# Interface edits in a minibinder against Entamoeba TATA-box-binding protein-like 1

The target is TATA-box-binding protein-like 1 from Entamoeba, and the sequence used may cover a single domain. The binding site is a broad face of β-strands and adjoining loops, where hydrophobic side chains lie among polar and charged ones.

Target sequence: MSSQSSPISLTNNDLEISSNNNKPIIKQLPVPTNEIEKPVIQNIVATVELDCTINLQDVVRRVRNAEYNPKRFGALIIRITNPKTTALVFHSGKLVVTGGKTVDDSRLAGRKYARILQRLGYNVKFNHFKIQNVVASCDMKFAISLKELIQLAPKITKYEPEIFPGVVYRLADPKMVLLIFASGKIVFTGGKEIEQINKAFSEIYKILLQVANNDN

The binder has 65 residues and meets this face with three helices.

Starting sequence: KELTAEQLGVAFSIVLLPSDGDPEKAAELMKVFIRKQFGFTDEEIAKYEDKIKKLAHYLMEIENQ

Folding the sequences together gives this model.
Amino acid sequence: MSSQSSPISLTNNDLEISSNNNKPIIKQLPVPTNEIEKPVIQNIVATVELDCTINLQDVVRRVRNAEYNPKRFGALIIRITNPKTTALVFHSGKLVVTGGKTVDDSRLAGRKYARILQRLGYNVKFNHFKIQNVVASCDMKFAISLKELIQLAPKITKYEPEIFPGVVYRLADPKMVLLIFASGKIVFTGGKEIEQINKAFSEIYKILLQVANNDN
Amino acid sequence: KELTAEQLGVAFSIVLLPSDGDPEKAAELMKVFIRKQFGFTDEEIAKYEDKIKKLAHYLMEIENQ
Repeated sequence: MSSQSSPISLTNNDLEISSNNNKPIIKQLPVPTNEIEKPVIQNIVATVELDCTINLQDVVRRVRNAEYNPKRFGALIIRITNPKTTALVFHSGKLVVTGGKTVDDSRLAGRKYARILQRLGYNVKFNHFKIQNVVASCDMKFAISLKELIQLAPKITKYEPEIFPGVVYRLADPKMVLLIFASGKIVFTGGKEIEQINKAFSEIYKILLQVANNDN
Repeated sequence: KELTAEQLGVAFSIVLLPSDGDPEKAAELMKVFIRKQFGFTDEEIAKYEDKIKKLAHYLMEIENQ
């Protein structure tokens, strides 16, 4: 047992768990000294139904900051600067808005894209605005043994370092996918709101402490 | 300027929905968003094209299960 079981300054040395052979030693790793970075929203993906077919060749000829190359991808790509976002416009009238860092910015951007199309003469609606994916990241500030992580949770992790240097960690509740890197950087994906991401952070932090890697 | 694995993971996460389960569409969209969101040039992105394609297939297979 560590001498640190009481509410002691985080600058003191830590909980010592082990009494004998090979319980994981609580490492002298980042104490919660408020230096641990909580997840920060990197990108919000939202959708809107315009309920109007869109002639993508027509739009690309008439809008600045638009691209459309159907040989590469079947959607028109358009940008605005405030909020700084990128949107995909599909012939079917589906609009996908990316790059927003808040729900309000994502919605405002969606309305601005719809208004651009409306000014070109399309009878667009603004229906079923929905947050589909909140992408966030954080830095644990300690290295992680990915090999130990997959041994600890083999049924919910995948790790193929020749393809991708991060562990793909499937979290069940909240249902999300985490990308976990040896550097301690984590990408959270599949959440619908920041509260789910913060819950996932609290859960994964406890697990990652067990597989923290101090070695060269 | 180097494209990090974290940025690749973020790029895939952004394009997951519009890719509609298709890893080739995901790879093409990843290149677009890496250029537009992370400020890489087409020449810089070309160095990662095989990695982006392999990653898109790997992550999409996991997502489709």

All structures and binding effects described here are computed, and none is measured experimentally. Each round modifies the working design, meaning the best variant so far, and is compared with it.

## Round 1: I14Q and I62Y

Together, I14Q and I62Y are predicted to impair binding. In binder helix 1, Gln14 keeps the isoleucine's packing against target Asn43 and Thr98 and adds a hydrogen bond to Thr98. In helix 3, Tyr62 retains the old contacts, adds packing against target Arg170 and hydrogen-bonds to the backbone of target Ile156. These gains do not explain the decline, and neither edit is kept.

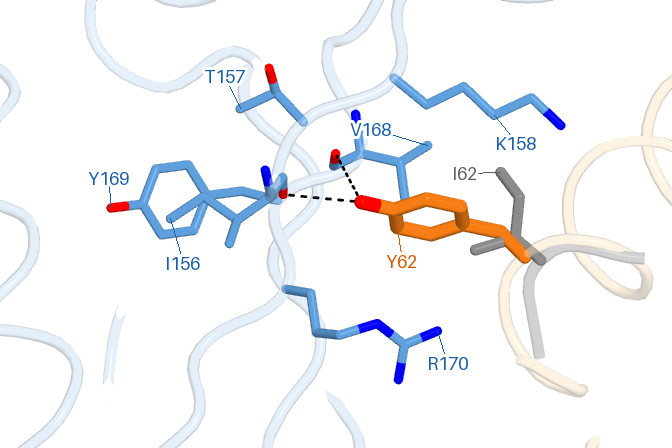
I62Y is shown near target Ile156, Lys158, Val168 and Arg170, with the old side chain gray, the new one orange and target residues blue. Each close-up shows one of several predicted models, with close polar atoms joined by dashes; some don't hold up in repeat predictions, and the text doesn't count them.

## Round 2: E6D

The modelled interface deteriorates with E6D. Glu6 in binder helix 1 lies against target Phe181 and Lys185, whereas Asp6 reaches only Phe181. Binder Gln37 also loses its hydrogen bond to target Thr86. Since the charge is unchanged, glutamate's extra length probably matters, and Glu6 stays.

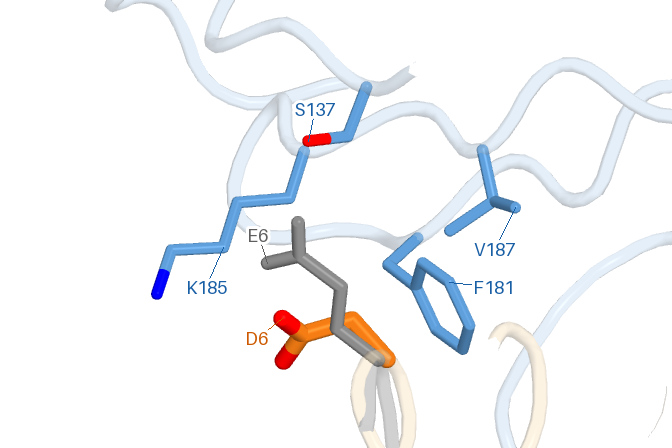
E6D is shown with target Phe181, Lys185 and Val187.

## Round 3: P18F and K36E

The combination of P18F and K36E is predicted to be strongly deleterious. In the working design, Pro18 in helix 1 rests on target Leu88, while Lys36 in helix 2 forms a salt bridge with target Glu67 and contacts Ile77 and Arg79. The variant cannot be placed reliably, so its contacts are unknown. Repulsion from Glu67 and crowding by the phenyl ring are both possible causes.

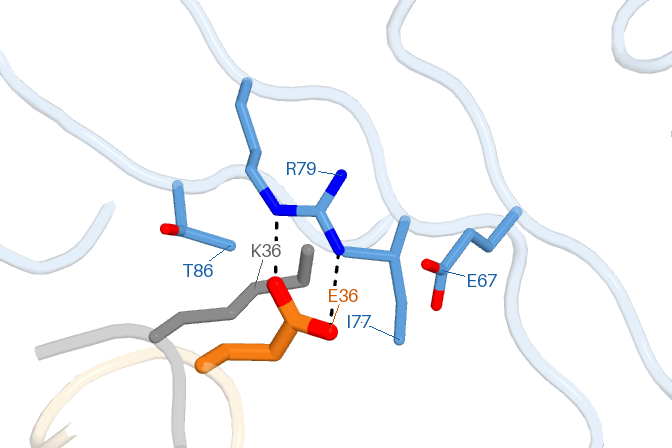
K36E appears beside target Glu67, Ile77 and Arg79.

## Round 4: L55V

L55V is predicted to improve binding. Both leucine and valine at this helix 3 position contact target Phe164, and binder Leu59 now packs against that ring too. The smaller side chain may let the helix settle more closely while keeping the contact hydrophobic. L55V enters the working design.

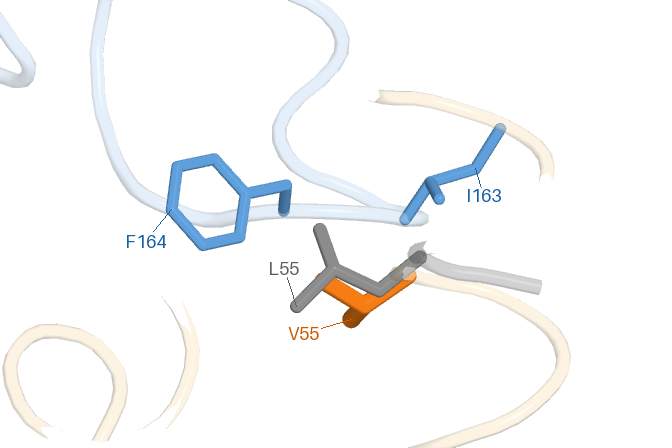
L55V is shown with target Ile163 and Phe164.

## Round 5: L29Y and Q37M

With L29Y and Q37M, the design is a much poorer predicted binder. Before these helix 2 edits, Leu29 packs against target Phe73 and Leu88, and Gln37 hydrogen-bonds to target Asn43 and the backbone of Gln42. The variant has no dependable modelled arrangement. Tyrosine brings a hydroxyl to a hydrophobic patch and methionine lacks glutamine's amide, so either could be responsible.

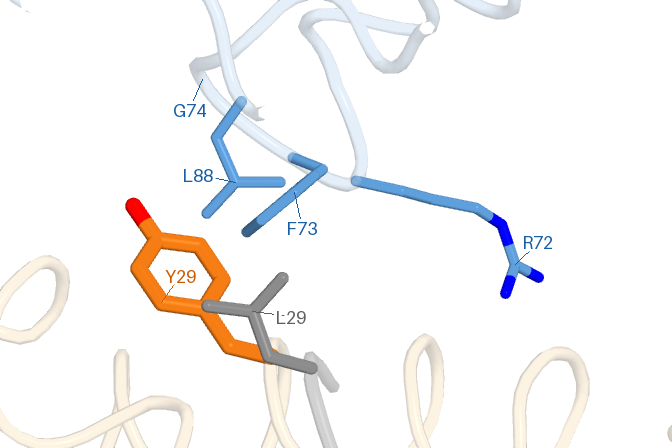
L29Y is drawn among target Arg72, Phe73 and Leu88.

## Round 6: A5S and K25R

A5S with K25R is predicted to destabilize the complex. Ser5 in helix 1 keeps alanine's contacts with target Pro165 and Phe181, and Arg25 in helix 2 lies on target Phe73 as lysine does. Elsewhere, binder Leu17 loses contact with target Val96. A hydroxyl may suit the nonpolar surroundings of position 5 poorly, but the two effects cannot be separated. Both edits are dropped.

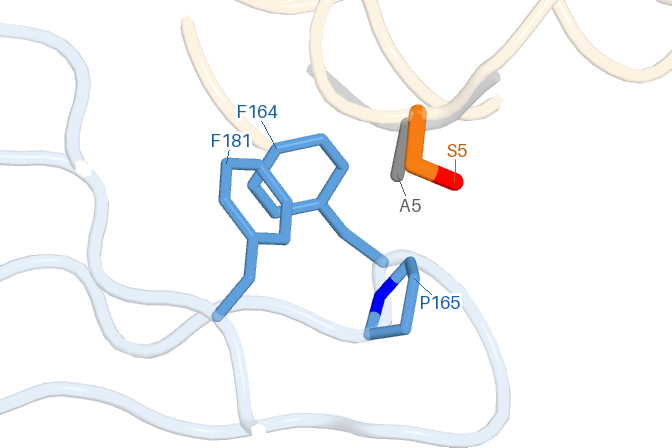
A5S is shown next to target Phe164, Pro165 and Phe181.

## Round 7: L8W and Y58D

L8W and Y58D together are predicted to impair binding severely. Leu8 in helix 1 only grazes target Phe164, but Tyr58 in helix 3 packs against target Glu160, Ile163 and Phe164 and hydrogen-bonds to the Glu160 backbone. No reliable complex emerges for the variant. Aspartate would remove the aromatic packing and put a negative charge near Glu160, and tryptophan may be too large.

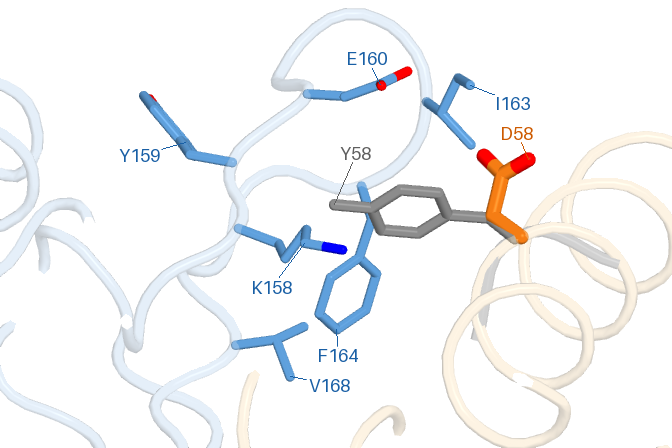
Y58D, with the variant laid onto the earlier design's pose, is shown near target Glu160, Ile163 and Phe164.

## Round 8: L29M

L29M alone makes the modelled interface deteriorate sharply. Binder Met29 keeps leucine's contact with target Phe73 but loses Leu88, and binder Leu17 again parts from target Val96. Hydrophobicity alone therefore seems insufficient at position 29, where the side chain probably needs a shape that spans both Phe73 and Leu88.

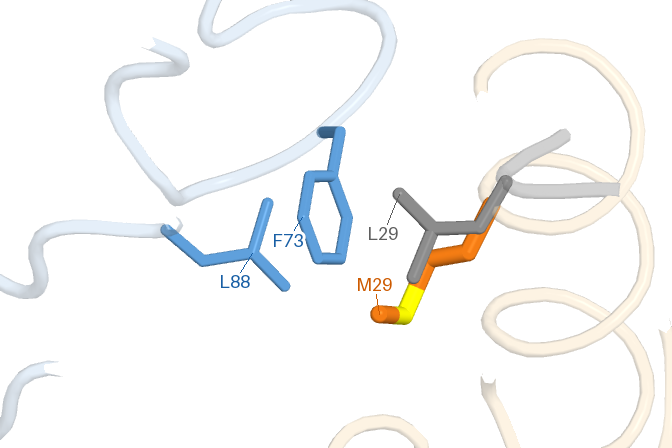
L29M is shown with target Phe73 and Leu88.

## Round 9: I14S and L29F

Pairing I14S with L29F is predicted to stabilize the complex. Binder Ser14 exchanges isoleucine's packing against target Asn43 and Thr98 for a hydrogen bond to Asn43, while Phe29 holds both target Phe73 and Leu88. Binder Phe33 shifts from target Thr86 and Thr98 to Asn43, and binder Lys25 leaves Phe73. A small hydroxyl plausibly suits the polar patch, although neither edit can be credited alone. Both are carried forward.

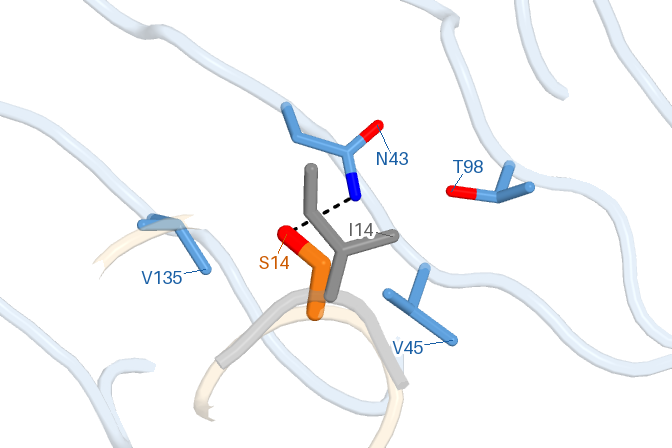
I14S appears with target Asn43, Val45, Thr98 and Val135.

## Round 10: I62E

I62E is predicted to be highly deleterious. Binder Glu62 preserves the packing against target Lys158 and Val168 and the backbone hydrogen bond to Arg170, and it adds a salt bridge with Arg170. Binder Leu17 also gains contact with target Val45. The contacts do not account for the result, though the cost of partly burying a charge beside Val168 might.

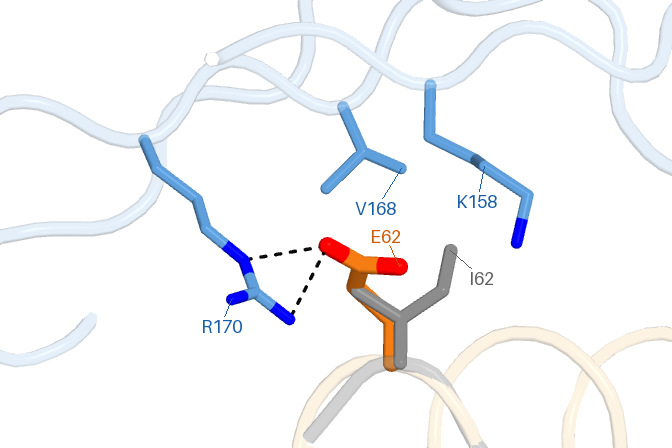
I62E is shown among target Lys158, Val168 and Arg170.

## Round 11: K54M and Q65K

K54M plus Q65K gives a far poorer predicted binder. Both original residues are peripheral: Lys54 in helix 3 brushes target Ile163, and the terminal Gln65 scarcely reaches target Lys158 and Arg170. The variant's placement is uncertain. Lys65 could be repelled by those two basic residues, but such slight contacts explain little of so large an effect.

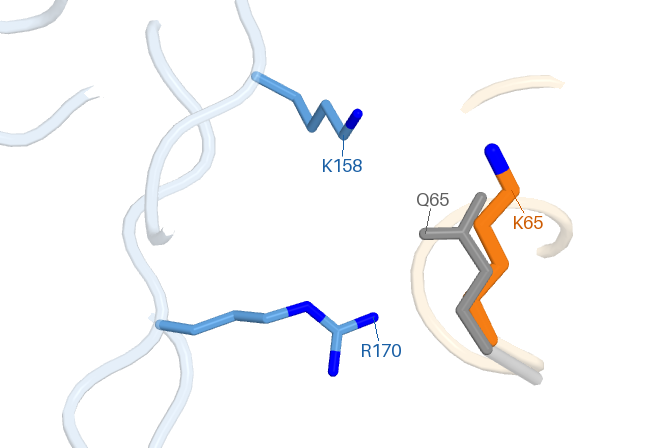
Q65K is drawn near target Lys158 and Arg170.

## Round 12: F29D and E63K

F29D and E63K are jointly predicted to destabilize the complex greatly. Binder Asp29 loses target Leu88 and hardly meets Phe73. Further along helix 2, Val32 loses target Ile77 and Arg35 loses its salt bridge with target Glu67. In helix 3, Glu63 has only a marginal contact with target Arg170, and Lys63 has no steady partner. The losses suggest that a charge on the hydrophobic patch loosens helix 2, though E63K may contribute.

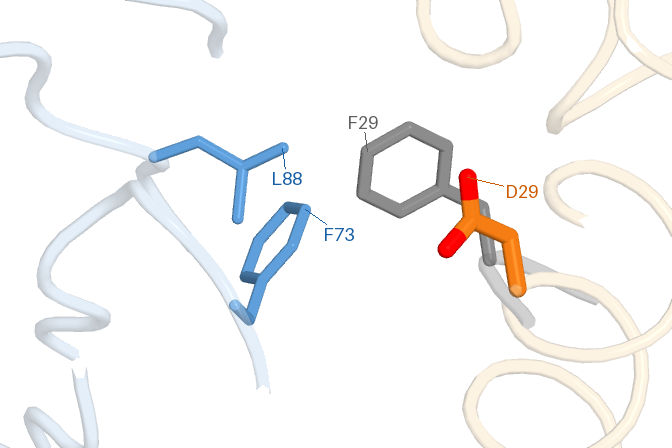
F29D is shown with target Phe73 and Leu88.

## Round 13: V10F and K36S

The pair V10F and K36S is predicted to be neutral. In helix 1, Phe10 keeps valine's contact with target Val135 and exchanges Val187 for Gln42 and Asn43. Binder Ser36 still touches target Arg79, giving up both the Glu67 salt bridge and the like-charge proximity to Arg79. Gains and losses may cancel, and the working design is unchanged.

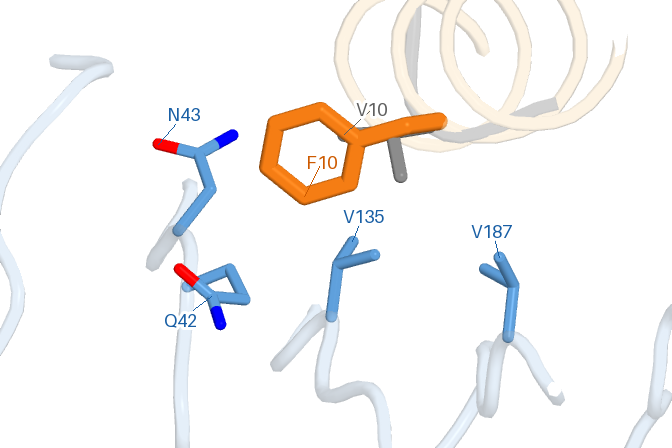
V10F appears among target Gln42, Asn43, Val135 and Val187.

## Round 14: E28P and I62M

The modelled interface deteriorates markedly with E28P and I62M. Binder Glu28 forms a salt bridge with target Arg72 and rests on Phe73, whereas Pro28 only skims Arg72. Binder Met62 reproduces the isoleucine contacts. The lost ion pair and proline's tendency to disrupt a helix offer a likely explanation, but a cost from methionine is not excluded.

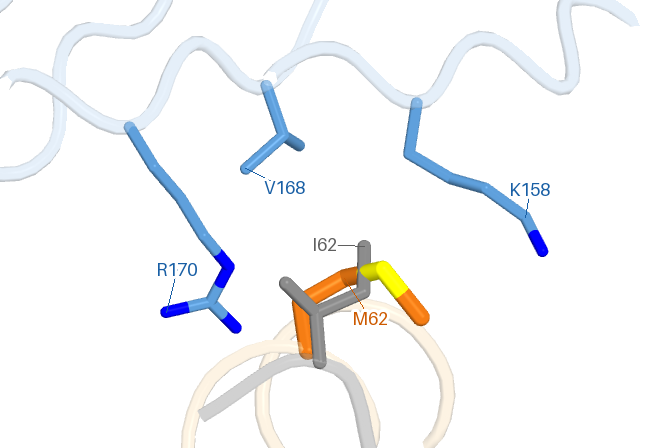
I62M is shown with target Lys158, Val168 and Arg170.

## Round 15: S13Y and F29L

S13Y with F29L is predicted to be beneficial. Binder Ser13 contacts target Val135 and Thr189 and hydrogen-bonds to the latter. Tyr13 gives up that bond and Val135, packs across target Val177, Leu179 and Thr189, and keeps the backbone hydrogen bond to Asn133. Leu29 holds the same partners as phenylalanine. Binder Lys25 regains target Phe73, while binder Leu59 loses target Phe164. The tyrosine ring plausibly helps by covering hydrophobic strand surface, but its effect is not isolated. Both edits join the working design.

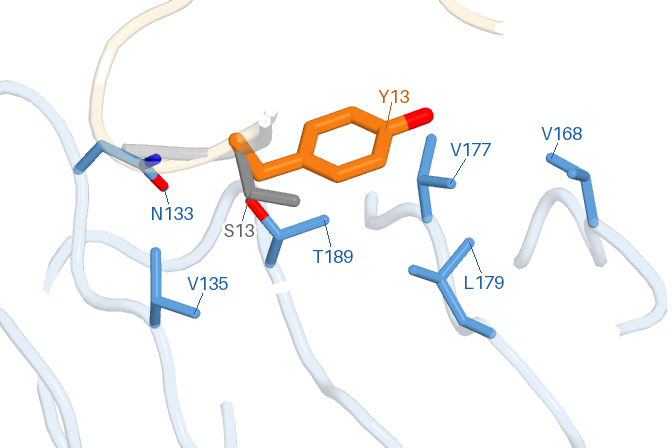
S13Y is drawn with target Asn133, Val177, Leu179 and Thr189.

## Round 16: E6D and L29P

Combining E6D and L29P is predicted to impair binding greatly. The variant lacks a trustworthy bound structure, leaving unknown whether position 6 still meets target Phe181 and Lys185, or position 29 target Phe73 and Leu88. E6D is already unfavorable in round 2, and proline probably adds to the damage by distorting helix 2.

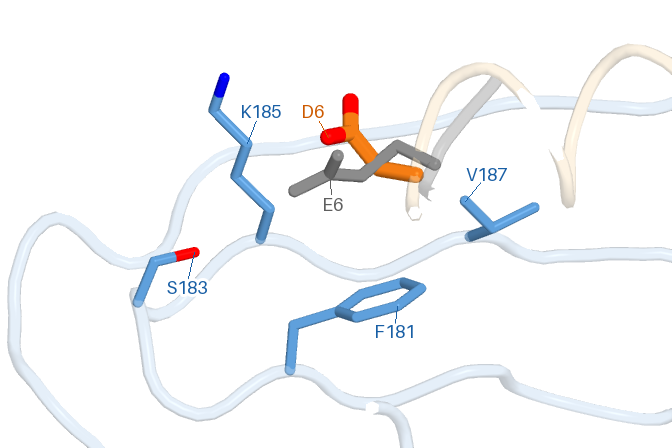
E6D is shown beside target Phe181, Ser183 and Lys185.

## Round 17: G9E

G9E yields a much poorer predicted binder. Gly9 in helix 1 makes only faint contact with target Phe164 and Leu179, and the variant cannot be positioned with confidence. Glycine probably lets the helix lie close to a nonpolar surface that cannot accommodate a long, charged side chain.

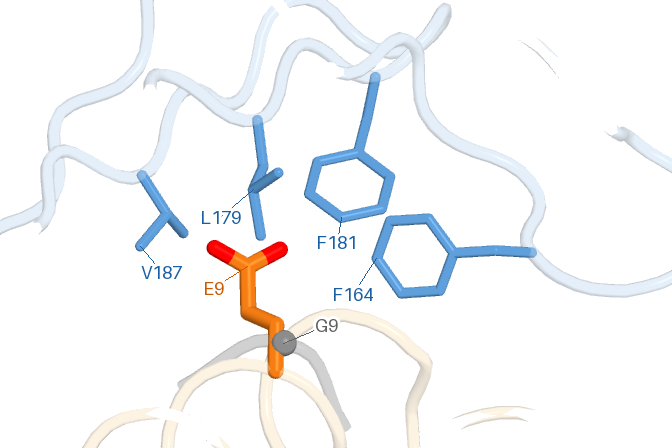
G9E appears among target Phe164, Leu179, Phe181 and Val187.

## Round 18: Y13Q and L59Y

Y13Q together with L59Y is predicted to destabilize the complex severely. Beforehand, binder Tyr13 covers target Val177, Leu179 and Thr189, and Leu59 in helix 3 lightly contacts target Phe164 and Val168. The new contacts are unknown because no convincing binding mode is found. Glutamine would remove the aromatic surface, while Tyr59 may crowd its neighbors. Neither edit is kept.

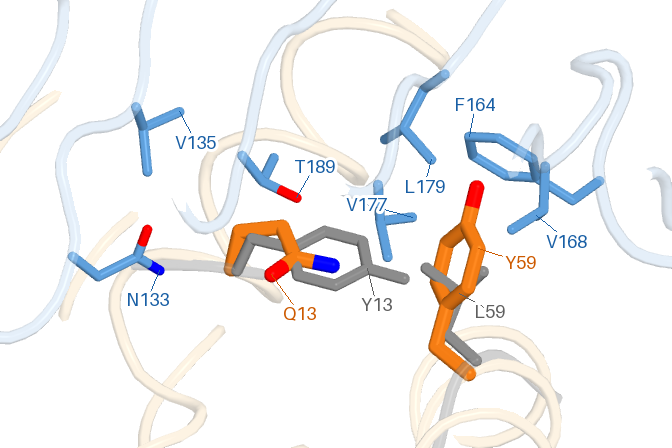
Y13Q and L59Y are shown with target Phe164, Val168, Val177, Leu179 and Thr189.

## Final design: S13Y, I14S and L55V

The best variant is the working design from round 15. It differs from the start by S13Y, I14S and L55V, with position 29 back at leucine. It is a far better predicted binder than the starting design, and its interface is modelled with confidence.

Final sequence: KELTAEQLGVAFYSVLLPSDGDPEKAAELMKVFIRKQFGFTDEEIAKYEDKIKKVAHYLMEIENQ

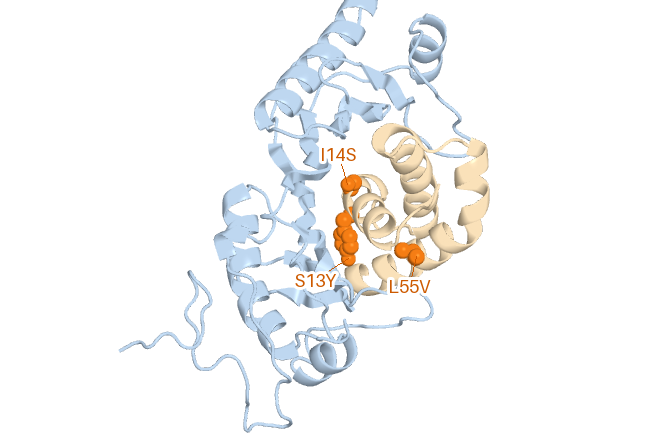
The final complex is shown with the target pale blue, the binder pale orange and the side chains that differ from the start as orange spheres.

## What the predictions favor

Along binder helix 1, the predictions favor side chains matched closely to the strand surface. The best design places an aromatic Tyr13 over target Val177 and Leu179 and a small, polar Ser14 beside target Asn43, although each arrives with a second edit. Single edits favor glycine over glutamate at position 9, and glutamate over the shorter aspartate at position 6.

In helix 2, the favored residue at position 29 is hydrophobic and touches both target Phe73 and Leu88, as leucine and phenylalanine do and methionine does not. Salt bridges flank it, from binder Glu28 to target Arg72 and from binder Arg35 and Lys36 to target Glu67, though serine can replace Lys36 alongside V10F. In helix 3, the preferred arrangement sets a compact Val55 and an aromatic Tyr58 against target Phe164, with a nonpolar Ile62 on target Lys158 and Val168.

The predictions argue against acidic residues on the hydrophobic patches facing binder positions 9, 29, 58 and 62, and against proline within helix 2, with only the acidic edits at 9 and 62 tested alone. An added hydrogen bond or salt bridge does not by itself ensure better predicted binding to this target.